Editing a minibinder against ribosome-binding factor A

The target is ribosome-binding factor A from the Patescibacteria group: MCSQRIEQINELIKREMSKIFLKEIDPPDGSLITITHIETSADLLQAKIWISVFPINQAKIVFKELSKRVGYLQRLLNKSLFLKFIPKIKFLLDETEEEVSQVEKALDEAKN

The starting binder is: SIYLLINQAKVINDADISEERRIRLLRIVIRFLKERYSKERIIREFLERYGDDGDLKEIFFELLNQ

Here is the predicted structure of the unmutated complex.
Amino acid sequence: MCSQRIEQINELIKREMSKIFLKEIDPPDGSLITITHIETSADLLQAKIWISVFPINQAKIVFKELSKRVGYLQRLLNKSLFLKFIPKIKFLLDETEEEVSQVEKALDEAKN
Amino acid sequence: SIYLLINQAKVINDADISEERRIRLLRIVIRFLKERYSKERIIREFLERYGDDGDLKEIFFELLNQ
């Protein structure tokens, strides 16, 4: 299995799903949904879409709504990608970005 | 990370959405950037990644300086 092909598929899914989120999902006022990375399985049948939400206290609400709408979002992704077979998507919540942001903020404040 | 937020600005700028929605979303990104990082660092990291994107640079700095 060529890892370059999986990376290309990951980038395609990330780009198209990011656009779909902006057009289709209206998160709580003042919050953001971002995709941190995509993990497509080696057999190309499944893709995990890791989601980060700002601020973190909105993360579980947003994640729950995305998970409820996964079938609809899958259909939109299928229409936007010109692949013979589109992986079945699953959303996962990536809380590590908040941890990274807190470390970066602490380091920046220490330098100032 | 600062890169996640800066990259999100690129995603918003490139999206097929109304200009009103684009500006609103960019303001939200910039608000989170300013809450977490110095303006100097935001400018430096933005230029490193998207300094060649004239359209994004123009609107990003316009909003950053508000």

All structures and effects of edits described here are computed predictions, not measurements.

1. Does D16Y+V29I+S38Y bind more tightly or more loosely than the parent sequence, meaning the best design so far? Binder loop residue Asp16 forms a salt bridge with target Lys23, Val29 rests on target Leu32, and Ser38 grazes target Asp108. Prediction: More loosely. Tyr38 hydrogen-bonds to target Asn112 and Ile29 keeps its contact, but the salt bridge and nearby packing disappear, probably outweighing the gain.

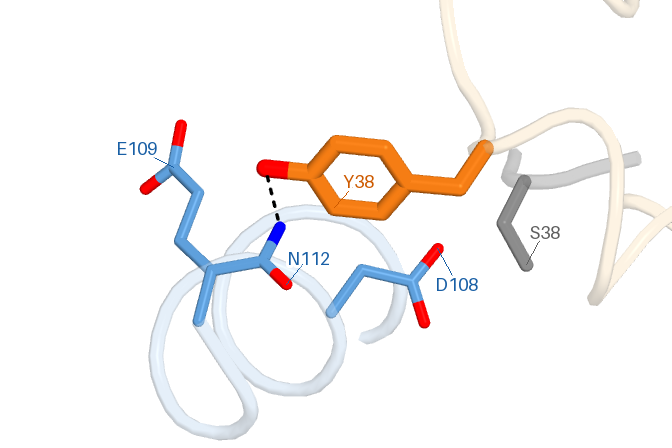
S38Y near target Asp108 and Asn112, with the old side chain gray, the new one orange and target residues blue. Each close-up shows one of several predicted models, with close polar atoms joined by dashes; the text counts only contacts that most of the models share.

2. If only a predicted gain in binding counts, does L4F+R21M+S38D qualify? Leu4, in the binder's first helix, nestles against target Thr34, Thr36, Phe54 and Glu97. Arg21, in its second, hydrogen-bonds to the target backbone at Leu22 and Ile25, while Ser38 skims target Asp108. Prediction: It doesn't; binding falls sharply. No reliable binding arrangement emerges, so contacts cannot explain the loss, though phenylalanine may crowd the leucine's site.

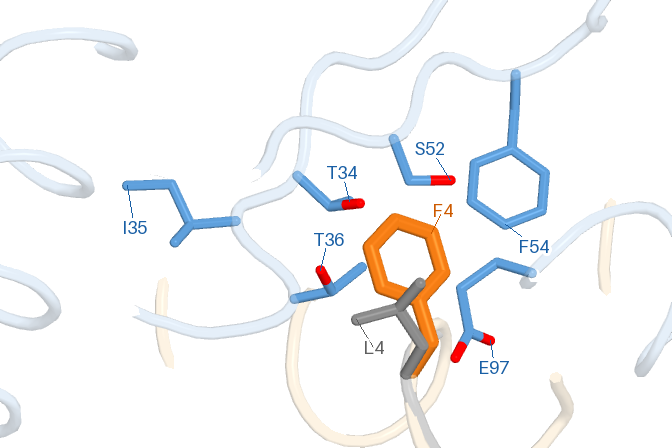
L4F overlaid on the parent pose, near target Thr34, Thr36, Phe54 and Glu97.

3. Does I2F+R36E+R41A strengthen binding? The binder's Ile2 backbone hydrogen-bonds to target Glu104, Arg36 lies on target Phe54 and pairs with Glu98, and Arg41 brushes target Glu104 and Asp108. Prediction: No, binding gets much weaker. The mutant cannot be placed with confidence. Removing two positive charges and adding a negative one plausibly suits this acidic surface poorly.

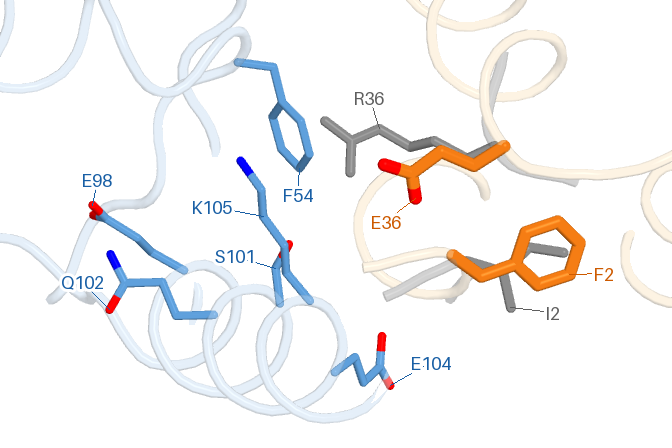
R36E and I2F near target Phe54, Glu98 and Glu104.

4. Is Q8D+R21K+L25K a stronger binder, a weaker one, or no different? Binder Gln8 sits against target Thr34, Arg21 bonds to the target backbone, and Leu25 just reaches target Leu22. Prediction: About the same, so the parent sequence stays. Asp8 adds a hydrogen bond to Thr34 and Lys25 leans on Leu22, while Lys21 keeps the backbone bond to Leu22 alone. Some packing elsewhere fades, so gains and losses may cancel.

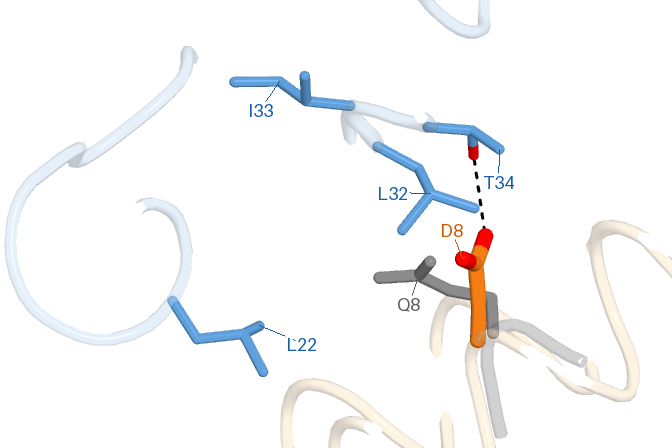
Q8D beside target Leu32, Ile33 and Thr34.

5. Is binding increased, decreased or unchanged by I28Q+V29A+F32H? Along the binder's second helix, Ile28 covers target Gly30, Val29 meets target Leu32, and Phe32 lies against target Phe54 and Pro55. Prediction: Decreased. Gln28 and His32 both reach Leu32, and His32 bonds to the Gly30 backbone, but Ala29 nearly loses contact. This patch may prefer larger, greasier side chains.

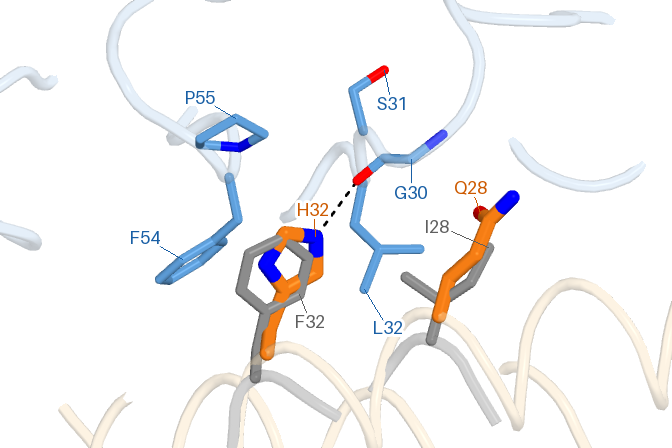
F32H and I28Q near target Gly30, Leu32, Phe54 and Pro55.

6. Does Q8A+R21K+F32H tighten or loosen the binder's hold? Its Gln8 meets target Thr34, Arg21 bonds to the target backbone, and Phe32 covers target Phe54 and Pro55. Prediction: The hold loosens. Ala8 scarcely reaches Thr34, Lys21 loses the bond to target Ile25, and His32 trades Pro55 for a bond to the target's Gly30 backbone. Thinner packing is a likely cause, though no edit is isolated.

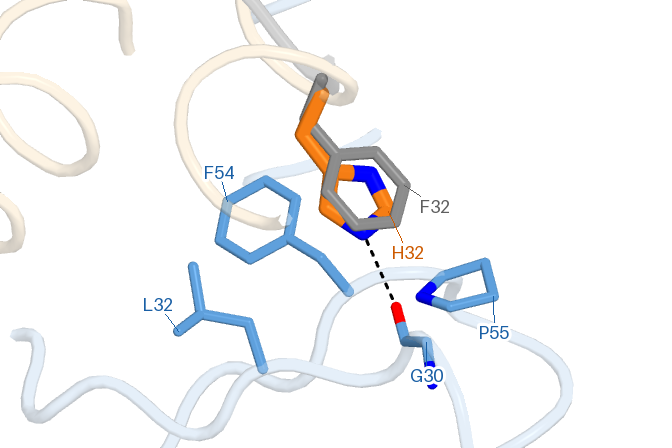
F32H beside target Gly30, Phe54 and Pro55.

7. Does L4Q count as an improvement? Binder Leu4 fits among target Thr34, Thr36, Phe54 and Glu97. Prediction: No, binding goes down. Gln4 makes only glancing contacts, and binder Ile17 loses its packing against target Leu22 and Lys23. The site appears to need a hydrophobic side chain.

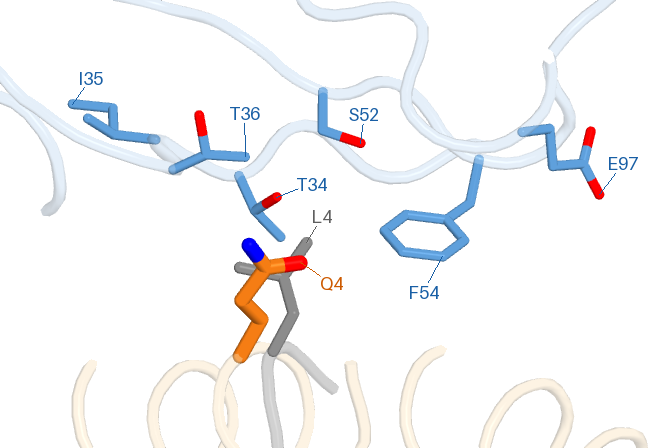
L4Q among target Thr34, Thr36, Phe54 and Glu97.

8. Is binding stronger with L4F+I17T+F32D? Binder Leu4 and Phe32 both touch target Phe54, while loop residue Ile17 meets target Leu22 and Lys23. Prediction: No, it is far weaker. The modelled complex is too uncertain to read. Burying aspartate against a nonpolar patch would be costly, but either of the other edits could contribute.

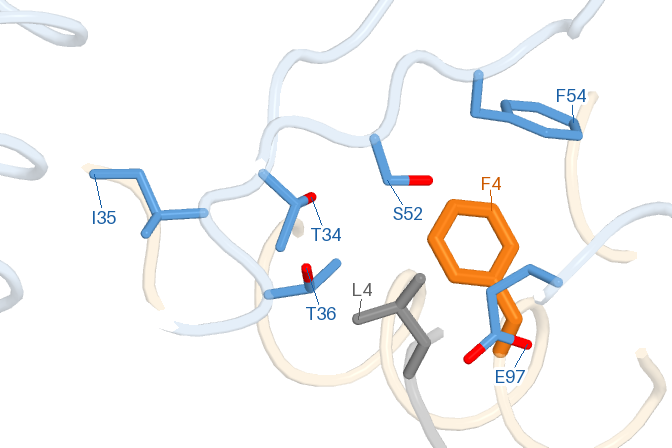
L4F with target Thr34, Thr36 and Phe54.

9. Where does L5V belong: stronger, weaker or no change? Leu5, in the binder's first helix, presses on target Phe54. Prediction: Weaker binder. Val5 only grazes target Leu32, binder Leu4 and Arg36 lose their packing with Phe54, and Phe32 loses target Pro55. Leucine's extra reach seems to support the whole cluster.

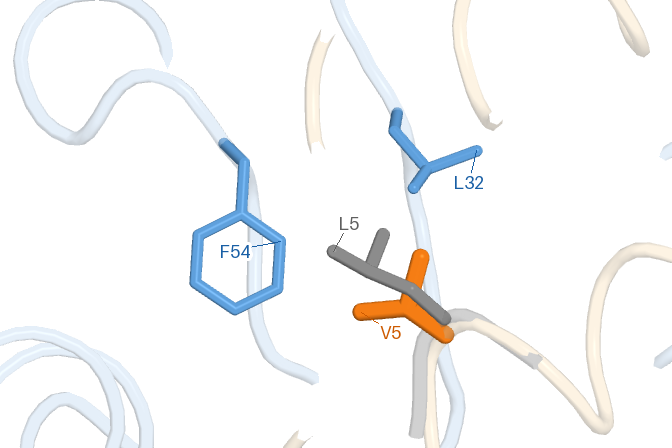
L5V near target Leu32 and Phe54.

10. Does I28Y raise binding, lower it or leave it alone? Binder Ile28 rests on Gly30 in a target loop. Prediction: Binding rises, and this mutant becomes the parent sequence. Tyr28 keeps that contact, adds packing against target Leu32 and hydrogen-bonds to the Gly30 backbone. A ring with a polar tip probably suits this mix of nonpolar surface and exposed backbone.

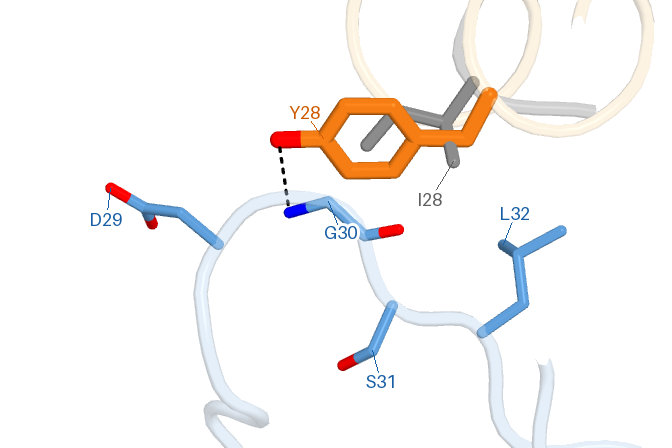
I28Y beside target Gly30, Ser31 and Leu32.

11. Does Y28K bind more tightly or more loosely? Binder Tyr28 touches target Gly30 and Leu32 and bonds to the Gly30 backbone. Prediction: Much more loosely. Lys28 still meets Leu32 and bonds to the target's Ser31 backbone, but gives up Gly30. A flexible, charged chain apparently cannot stand in for the ring.

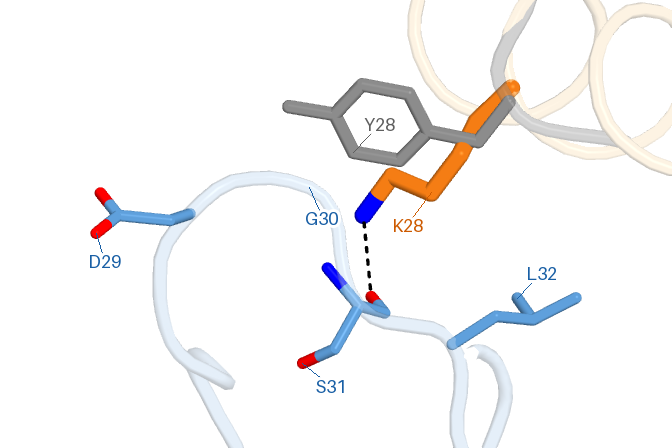
Y28K beside target Gly30, Ser31 and Leu32.

12. Does I12Q qualify as a gain? Ile12, in the binder's first helix, lies against target Leu22. Prediction: It doesn't; binding drops. Gln12 keeps the contact, and binder Ser38 even gains a hydrogen bond to target Asp108. The contacts don't explain the drop, though a polar amide may be a poor partner for leucine.

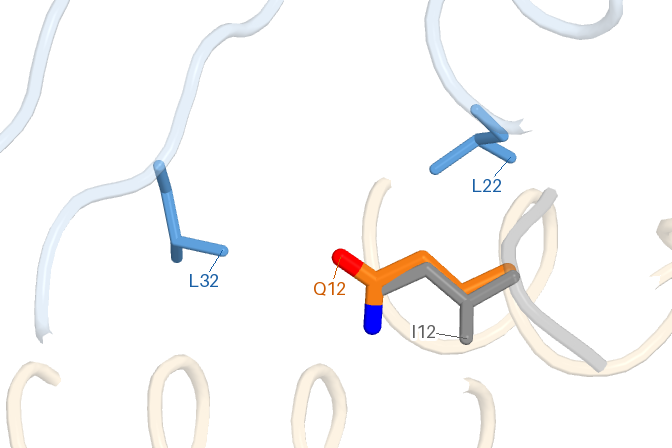
I12Q near target Leu22 and Leu32.

13. Does R21K+L25Y+I59L strengthen binding? In this parent sequence, Arg21 bonds to the target backbone and pairs with target Asp26, Leu25 skims target Leu22 and Leu32, and Ile59, in the fourth helix, has no consistent contact. Prediction: Yes, and all three edits carry forward. Tyr25 settles against both leucines, Lys21 retains only the salt bridge, and binder Ile17 regains target Lys23. Fuller packing by Tyr25 is a plausible reason, but the edits are not tested separately.

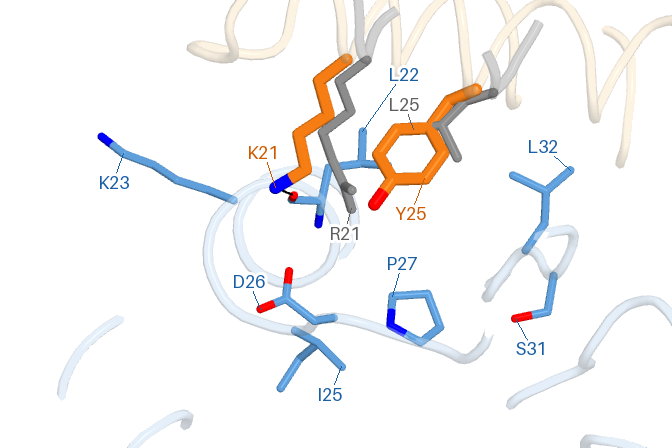
R21K and L25Y near target Leu22, Asp26 and Leu32.

14. Is the Y28G mutant stronger, weaker or the same? Binder Tyr28 spans target Gly30 and Leu32, with its hydrogen bond intact. Prediction: A far weaker binder. Gly28 makes no lasting contact, although binder Phe32 now reaches Gly30. Losing the ring and its bond probably explains this, and glycine may also destabilize the helix.

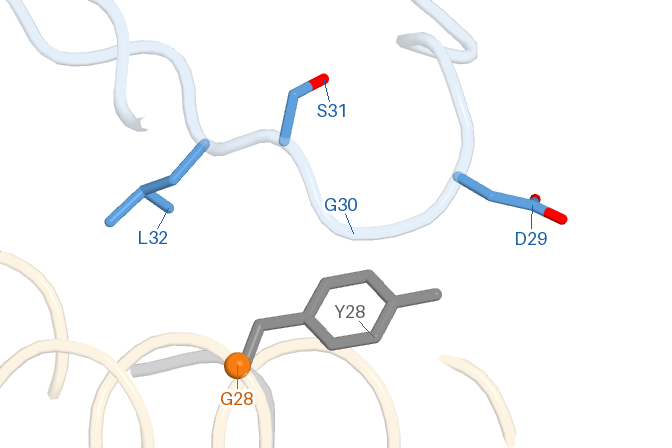
Y28G beside target Gly30 and Leu32.

15. How does Q8L affect binding: up, down or unchanged? Binder Gln8 lies against Thr34 on a target strand. Prediction: Down. Leu8 touches both Thr34 and target Leu32, but binder Arg36 loses its salt bridge to target Glu98. The extra packing may come at the price of a shifted fit.

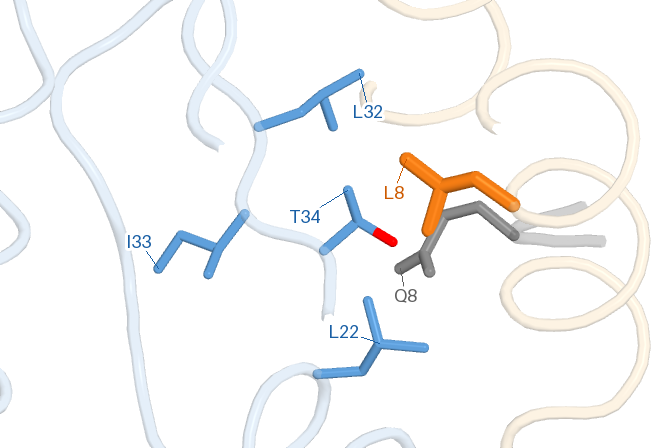
Q8L near target Leu32 and Thr34.

16. Is Y25F+Y28F+R36K tighter or looser than the parent sequence? Binder Tyr25 covers target Leu22 and Leu32, Tyr28 bonds to target Gly30, and Arg36 engages target Phe54 and Glu98. Prediction: Looser. Phe25 loses Leu32, Phe28 loses the hydrogen bond, and Lys36 keeps the salt bridge but swaps Phe54 for target Ser101. The hydroxyls and arginine's flat end group may each matter.

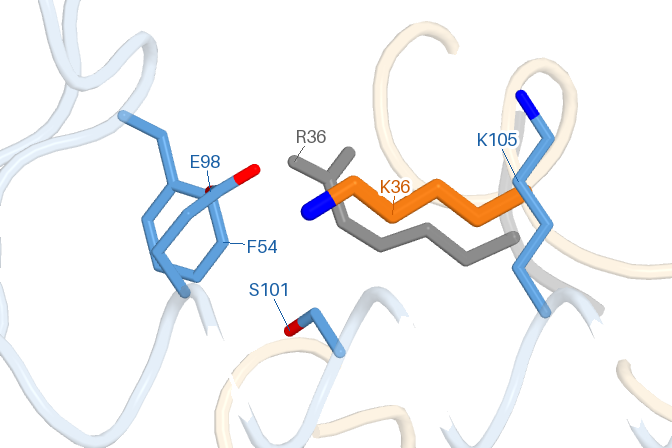
R36K near target Phe54, Glu98 and Ser101.

The best design carries R21K+L25Y+I28Y+I59L and is predicted to bind far better than the starting binder, with a confidently modelled interface: SIYLLINQAKVINDADISEEKRIRYLRYVIRFLKERYSKERIIREFLERYGDDGDLKELFFELLNQ

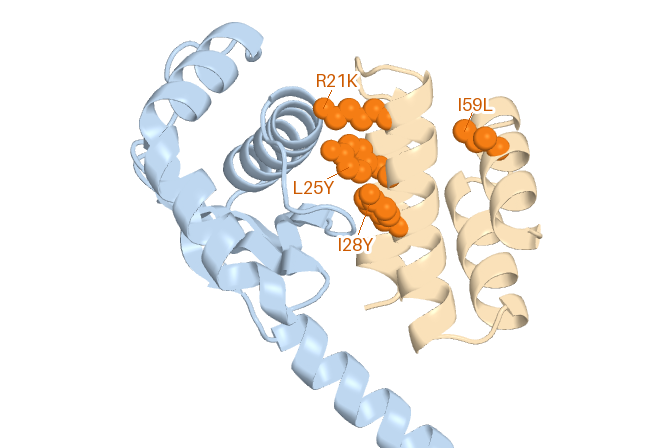
The final complex, with the target pale blue, the binder pale orange and side chains that differ from the start as orange spheres.

The predictions favor hydrophobic cover over two target patches. Binder Leu4, Leu5 and Phe32 surround target Phe54, while binder Ile12, Ile17, Tyr25 and Val29 cover the surface around target Leu22 and Leu32. The clearest preference is for tyrosine at binder position 28, where it both packs and hydrogen-bonds to the target backbone.

Around these patches, the favored design keeps Gln8 against target Thr34 and matches charges, pairing binder Asp16, Lys21 and Arg36 with target Lys23, Asp26 and Glu98, respectively. The predictions argue against glutamine at binder positions 4 or 12, a shorter side chain at 5, leucine at 8 and losing the ring at 28. Phenylalanine at 4 and acidic residues at 32 or 36 also look risky, though that evidence comes only from combined edits.